Side-chain replacements in a nanobody against the RimO TRAM domain

The target is the TRAM domain of ribosomal protein uS12 methylthiotransferase RimO from Gloeobacter violaceus.

Target sequence: ASQVGRVVPVLIEQENTQKKVWLGRSARFSPEIDGQVIVCGGAALNQLIPVRITAATPYDLCGEVFQ

Starting nanobody, numbered sequentially like the target: QVQLVESGGGLVQAGGSLRLSCAASGRIDSDHIMGWYRQAPGKQRELVAAINRRGREAYGDFVKGRFTISRGNAKNTVYLQMNSLSVEDTAVYYCAAFDIKVLYKIRHGGPLLFYWGQGTQVTVSS

Predicted complex (target, then binder):
Amino acid sequence: ASQVGRVVPVLIEQENTQKKVWLGRSARFSPEIDGQVIVCGGAALNQLIPVRITAATPYDLCGEVFQ
Amino acid sequence: QVQLVESGGGLVQAGGSLRLSCAASGRIDSDHIMGWYRQAPGKQRELVAAINRRGREAYGDFVKGRFTISRGNAKNTVYLQMNSLSVEDTAVYYCAAFDIKVLYKIRHGGPLLFYWGQGTQVTVSS
Repeated sequence: ASQVGRVVPVLIEQENTQKKVWLGRSARFSPEIDGQVIVCGGAALNQLIPVRITAATPYDLCGEVFQ
Repeated sequence: QVQLVESGGGLVQAGGSLRLSCAASGRIDSDHIMGWYRQAPGKQRELVAAINRRGREAYGDFVKGRFTISRGNAKNTVYLQMNSLSVEDTAVYYCAAFDIKVLYKIRHGGPLLFYWGQGTQVTVSS
């Protein structure tokens, strides 16, 4: 909840074309914690893009490109 | 075809200020997200600042209010005003542009175009 509304850099690692989302990780997650950022809308694979966080769960963040 | 050219880098003493400029080719305008990234030797490239098509600004946590991104009157130019510089800010600074017009046309997510400049060196001496 405290992350919602923040814009964070996300390294985009995968496109899921069936669900029309992108999967990435933020520098804010520890490598030992299984957390990811699910990005809706467009993104660029293998790029560090600015993402506005729109929702959070204990395991994942959701966001969209800072457009 | 799209070119981003940075200028304004150089050597500055700690505590000082520097203003970076980025000029984009005429196809880049306010419908593009533009931003600044930096990369120090041996480190990964990191986001410094971004400005979206509505003029909203976002900054990396390390900026801590010291830097300000802005667009020029021409809309294909962005600036980074860097104040209170420290040795840790030494890096190559890159301008970037991110084309989101495909989202509007197709109404769904898809691969977007991302453009990089050549970079400008900023060196902060103690």

Every structure and binding outcome described here is a computational prediction, not a measurement.

In round 1, per the model, F98Y probably enhances recognition of the target. In the binder's CDR3 loop, Phe98 lies against target Ala43, Ala44, Ile49 and Val65. Tyr98 meets target Pro50 and Val65 and hydrogen-bonds to the Phe66 backbone, suggesting that the added hydroxyl anchors the ring. This variant becomes the parent sequence, the running best from which new variants are made and against which they are judged.

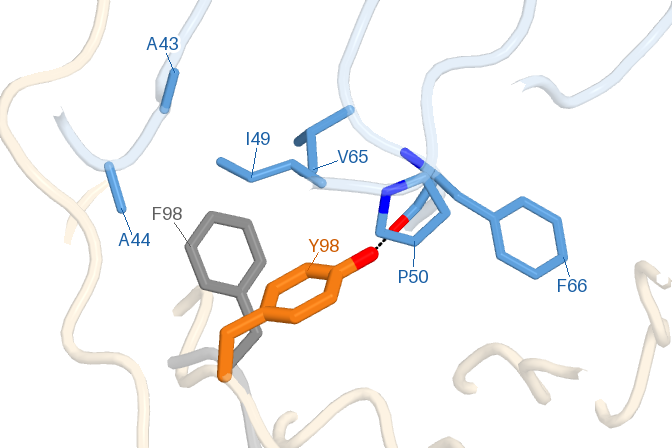
F98Y near target Pro50, Val65 and Phe66, with the old side chain gray, the new one orange and target residues blue. The close-ups each come from a single predicted structure, whose polar contacts are dashed; only those that persist from model to model count as bonds in the text.

In round 2, according to the structural model, H32Y+G110K greatly decreases binding. CDR1 His32 has no stable target contact, while CDR3 Gly110 grazes target Trp22, Gly42 and Ala43. The variant cannot be placed reliably, so neither replacement can be singled out.

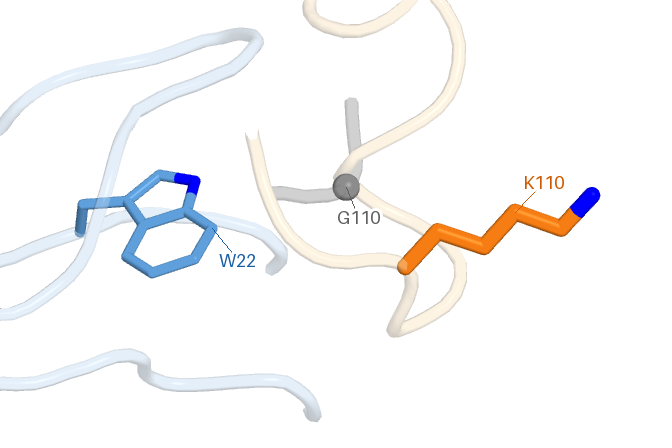
G110K overlaid on the parent pose, near target Trp22.

On the round 3 prediction, F114W would make binding much weaker. CDR3 Phe114 rests against target Gln47. The larger indole may not fit there, although no dependable complex emerges to confirm this.

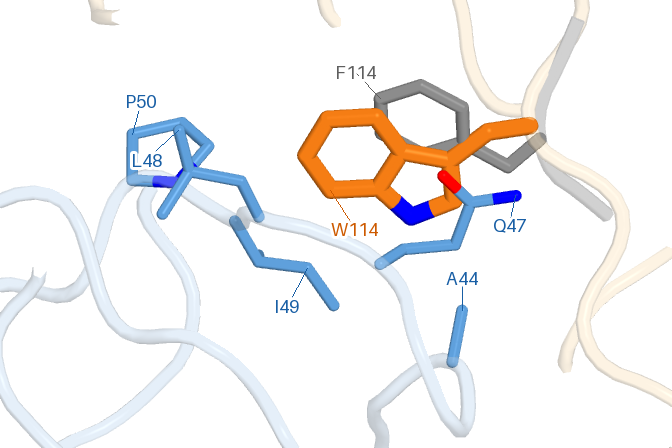
F114W overlaid on the parent pose, near target Gln47 and Ile49.

In round 4, the computed binding call for R53S+P111E+L113F is a large loss. CDR2 Arg53 contacts target Gln67, CDR3 Pro111 contacts target Trp22, and binder Leu113 has no consistent partner. The variant's placement is uncertain, leaving the cause unresolved.

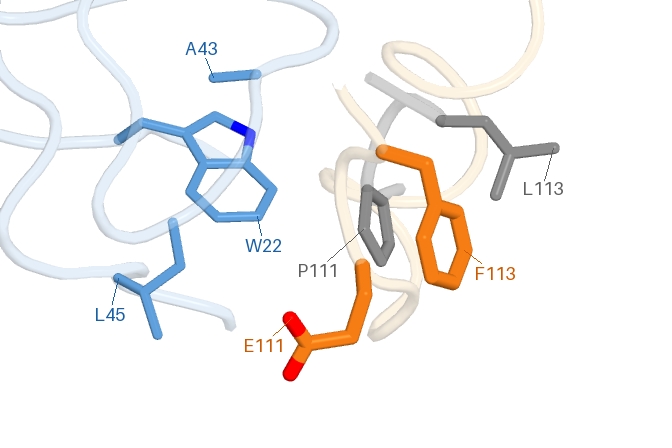
P111E+L113F overlaid on the parent pose, near target Trp22, Ala43 and Leu45.

In round 5, per the model, I33T+P111R probably impairs recognition severely. CDR1 Thr33 trades isoleucine's packing on target Gln67 for hydrogen bonds to that residue and the Phe66 backbone. Binder Arg111 loses proline's contact with target Trp22, and binder Asn52 loses its bond to the target Gln67 backbone. The new polar contacts apparently do not compensate.

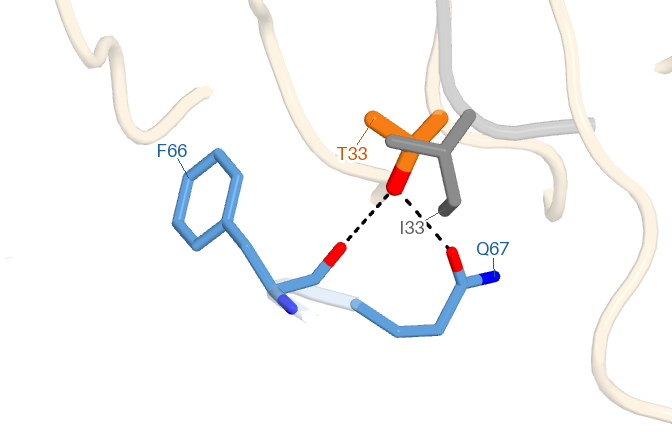
I33T beside target Phe66 and Gln67.

In round 6, according to the structural model, A50L+Y98G sharply decreases binding. CDR2 Ala50 sits against target Pro50 and Phe66, where leucine may be too bulky, and glycine removes the ring and hydroxyl of binder Tyr98. Either could explain why no reliable pose is found.

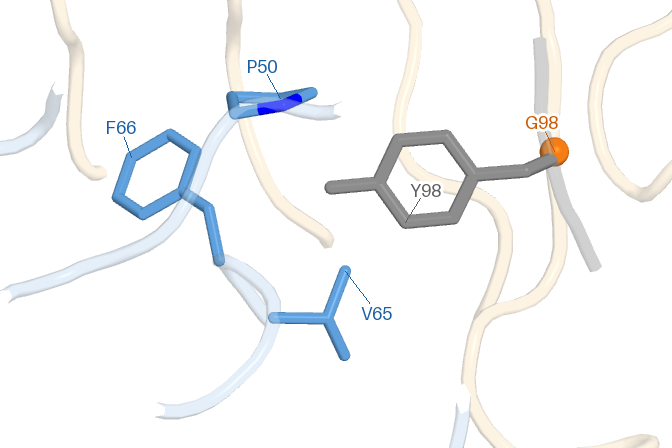
Y98G overlaid on the parent pose, near target Pro50, Val65 and Phe66.

On the round 7 prediction, A50Y+G109N+G110R would make binding far weaker. Both CDR3 glycines only brush the target around Gly42, whereas binder Ala50 is already packed against target Pro50 and Phe66. Crowding by tyrosine is plausible, but the pose is uncertain and the replacements are confounded.

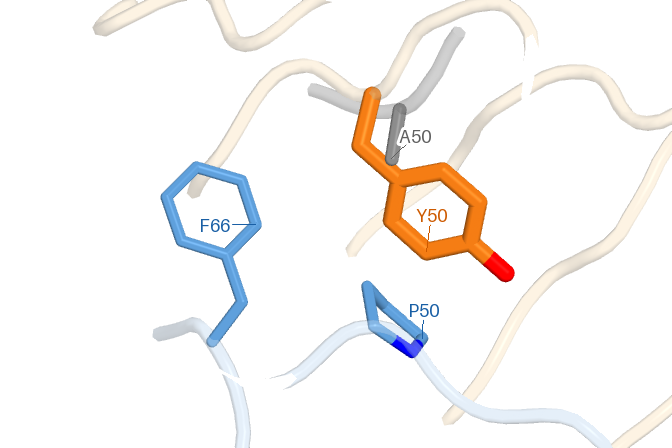
A50Y beside target Pro50 and Phe66.

In round 8, the computed binding call for F114N is a large loss. Asparagine still touches target Gln47, but the binder shifts, and its Tyr98 loses both the contact with target Val65 and the bond to the Phe66 backbone. The phenyl ring at 114 may therefore help hold CDR3 in register.

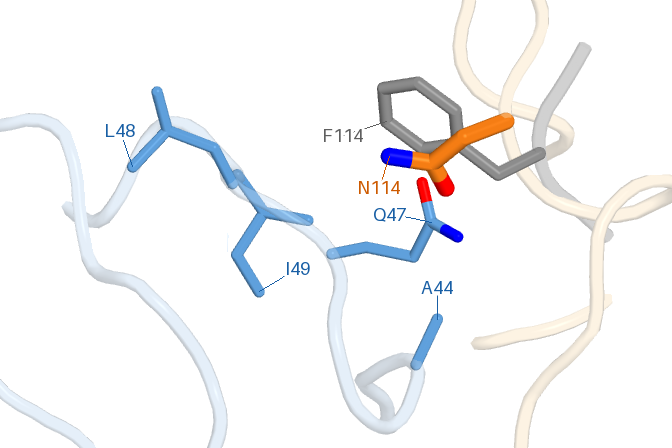
F114N near target Gln47, Leu48 and Ile49.

In round 9, per the model, A58V+V102P+P111R probably enhances recognition. CDR2 Val58 keeps alanine's contacts with target Val7 and Phe66 while offering more nonpolar surface. In CDR3, position 102 has no steady contact before or after, and Arg111 exchanges packing on target Trp22 for a salt bridge with target Glu15. That bridge is absent with the same arginine in round 5, and no single replacement can be credited. All three enter the parent sequence.

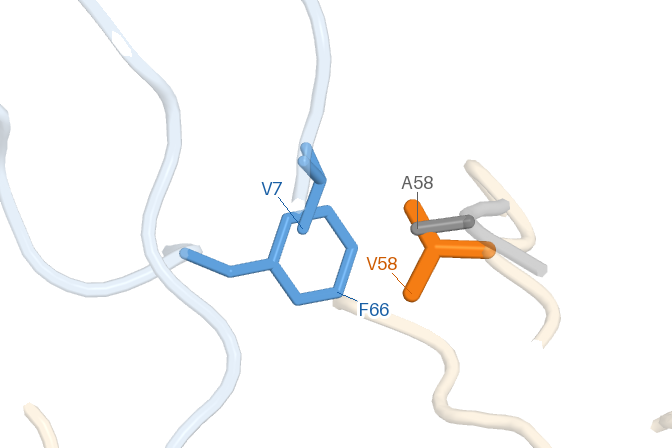
A58V beside target Val7 and Phe66.

In round 10, according to the structural model, I33T+G110K+F114I greatly decreases binding. Binder Thr33 again swaps packing for hydrogen bonds. Binder Lys110 touches target Gly41 but lacks the backbone bonds that Gly110 now makes to target Trp22 and Ala43. Binder Ile114 keeps target Gln47 but loses Ile49, which the parent's phenylalanine reaches, and binder Tyr98 loses its hydrogen bond. Any of these changes could contribute.

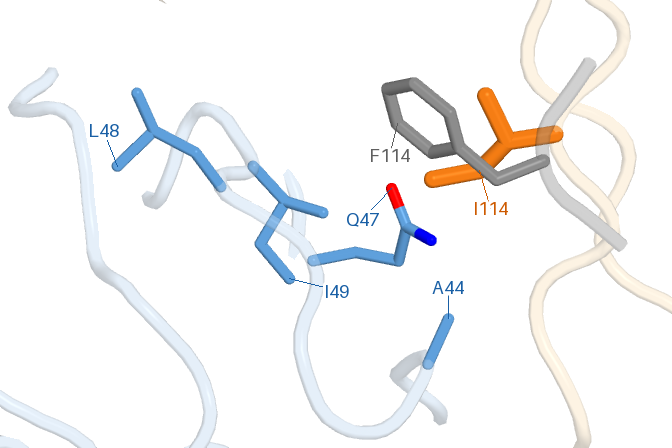
F114I near target Gln47 and Ile49.

On the round 11 prediction, R56E+G110R would make binding stronger. CDR2 Arg56 lies close to the like-charged target Arg52, whereas Glu56 forms a salt bridge with it and still contacts target Phe66. Binder Arg110 preserves glycine's backbone bonds to target Trp22 and Ala43. Turning repulsion into attraction is a plausible explanation, though it is not tested alone. Both replacements join the parent sequence.

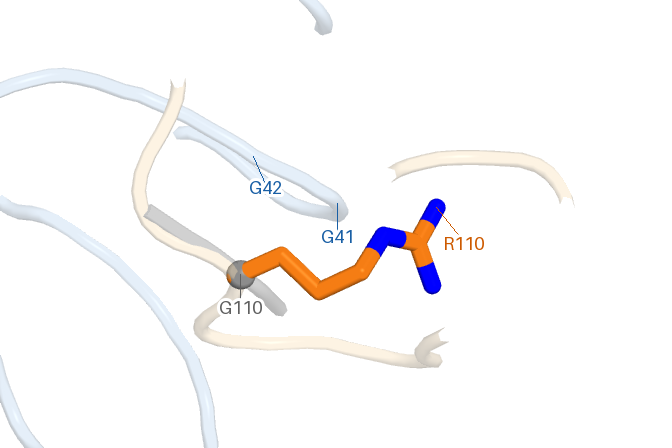
G110R near target Gly41 and Gly42.

In round 12, the computed binding call for I51F+I100S+H108Q is a large loss. CDR2 Ile51 and CDR3 His108 only skim target Phe66 and Lys20, respectively, while CDR3 Ile100 leans on target Gln67. Serine may give up useful packing, but without a trustworthy pose the cause stays open.

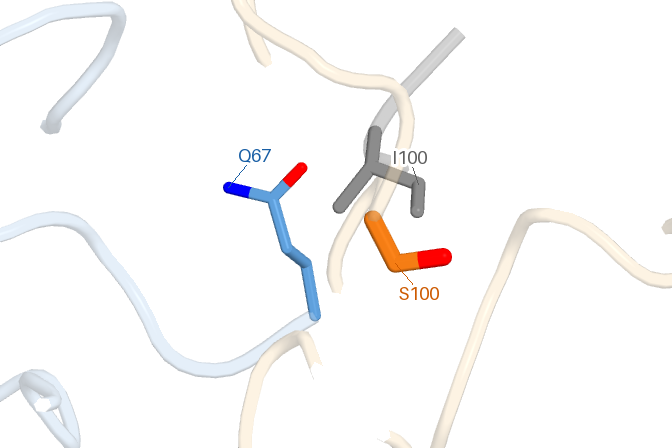
I100S overlaid on the parent pose, near target Gln67.

In round 13, per the model, F114M probably impairs recognition severely. Methionine retains the contact with target Gln47 but not Ile49, suggesting that a flexible hydrophobic chain cannot stand in for the flat ring.

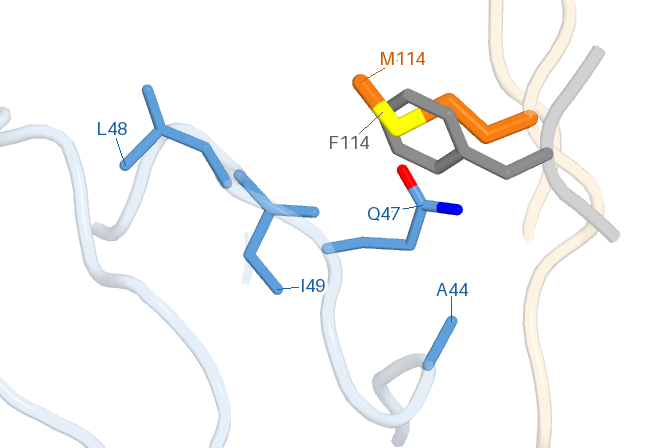
F114M near target Gln47 and Ile49.

In round 14, according to the structural model, N52V+R110W sharply decreases binding. CDR2 Asn52 contacts target Phe66 and Gln67 and hydrogen-bonds to the latter's backbone, which valine's side chain cannot do. Tryptophan might also disturb the backbone bonds of binder position 110. No reliable complex is available to separate these possibilities.

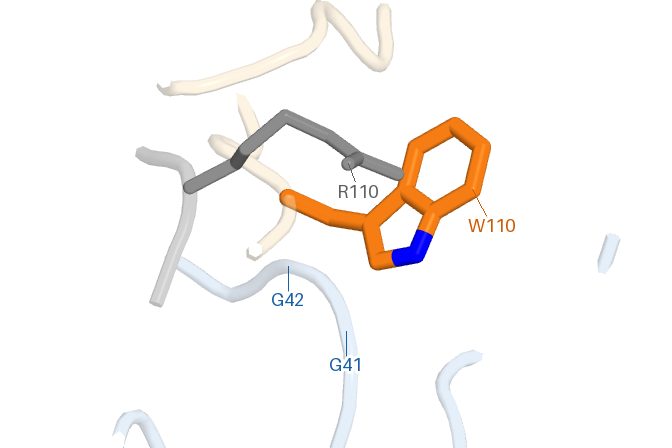
R110W overlaid on the parent pose, near target Gly41 and Gly42.

On the round 15 prediction, G109H would make binding weaker. CDR3 Gly109 scarcely reaches target Glu15 and Trp22, whereas histidine packs against both and against target Lys20, and hydrogen-bonds to Glu15. These added contacts do not explain the loss; the loop may need glycine's flexibility.

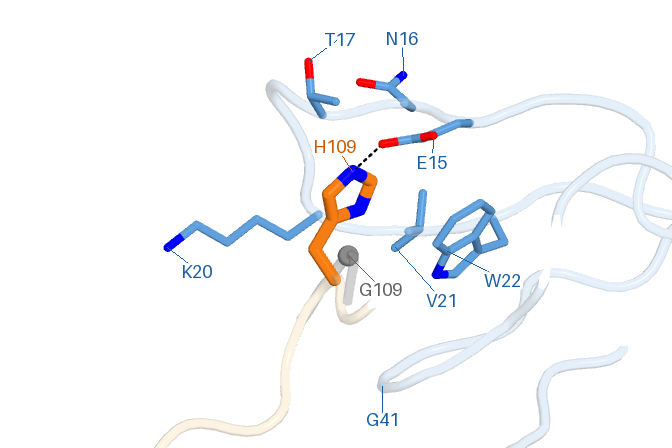
G109H near target Glu15, Lys20 and Trp22.

In round 16, the computed binding call for I100V is essentially no change. The shorter CDR3 side chain still meets target Gln67, so isoleucine's extra carbon appears dispensable. The parent sequence keeps Ile100.

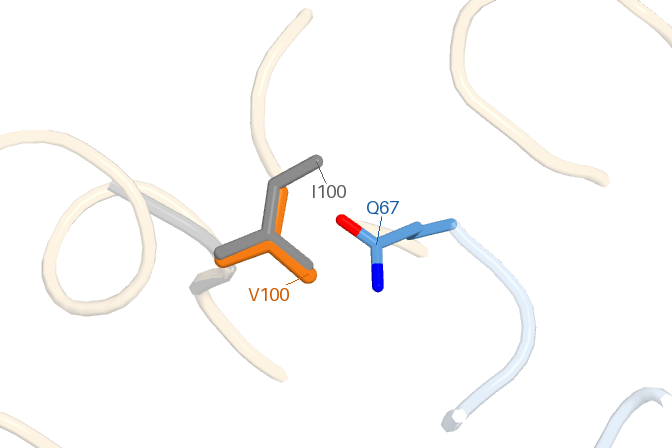
I100V beside target Gln67.

In round 17, per the model, Y98T+F114L probably impairs recognition severely. Binder Tyr98 contacts target Ile49 and Pro50 and bonds to the Phe66 backbone, while binder Phe114 covers target Gln47 and Ile49. The variant has no dependable pose, possibly because both rings flanking target Ile49 are gone.

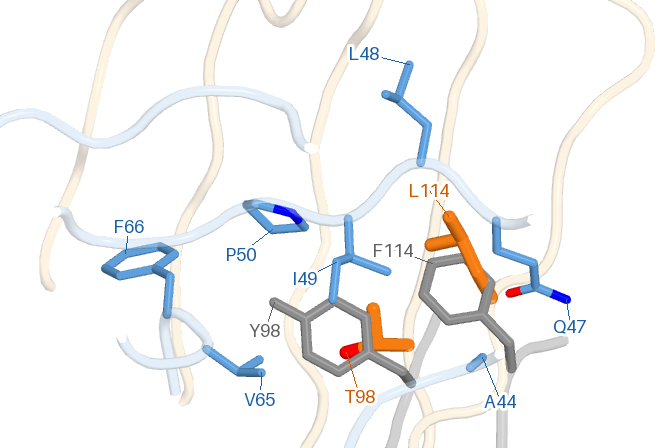
Y98T+F114L near target Gln47, Ile49, Pro50 and Phe66.

In round 18, according to the structural model, I100L leaves binding about the same. Leucine meets target Gln67 as isoleucine does, suggesting that aliphatic shape matters little here. The parent sequence is unchanged.

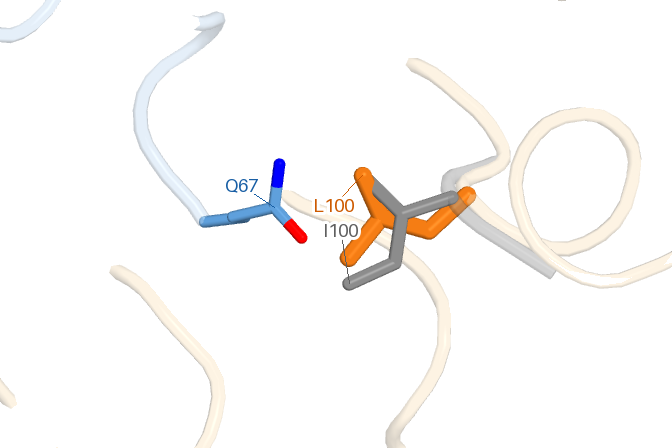
I100L beside target Gln67.

The best design overall is that of round 11, carrying R56E+A58V+F98Y+V102P+G110R+P111R. Its predicted binding is far better than that of the starting nanobody, and its interface is modelled with confidence.

Final sequence: QVQLVESGGGLVQAGGSLRLSCAASGRIDSDHIMGWYRQAPGKQRELVAAINRRGEEVYGDFVKGRFTISRGNAKNTVYLQMNSLSVEDTAVYYCAAYDIKPLYKIRHGRRLLFYWGQGTQVTVSS

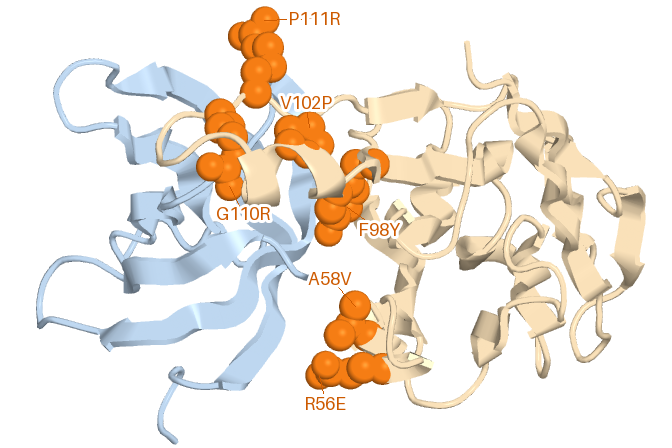
The final complex, with the target pale blue, the binder pale orange and side chains that differ from the start as orange spheres.

The predictions favor a binder that presents aromatic rings around target Ile49. The clearest evidence is for binder Tyr98, which also bonds to the target Phe66 backbone, and binder Phe114, where tryptophan, asparagine and methionine each cause a large predicted loss. Binder position 100 accepts isoleucine, valine or leucine against target Gln67.

Other preferences rest on combined replacements and are less certain. Around target Phe66 and Gln67, the favored binder has nonpolar Ile33 and Val58, small Ala50 and hydrogen-bonding Asn52, with acidic Glu56 facing target Arg52. Its CDR3 accommodates Pro102, Arg110 and Arg111, although the last ends up against target Trp22 without the Glu15 bridge. The backbones of binder Arg110 and Leu112 pair with that of target Ala43. Framework Tyr37, Leu47, Asp61 and Trp116 also contact the target but are untested.

The predictions argue against removing either ring or replacing binder Gly109 with histidine and, more tentatively, against threonine at binder position 33, bulk at 50, and lysine or tryptophan at 110. Extra hydrogen bonds alone do not ensure better predicted binding.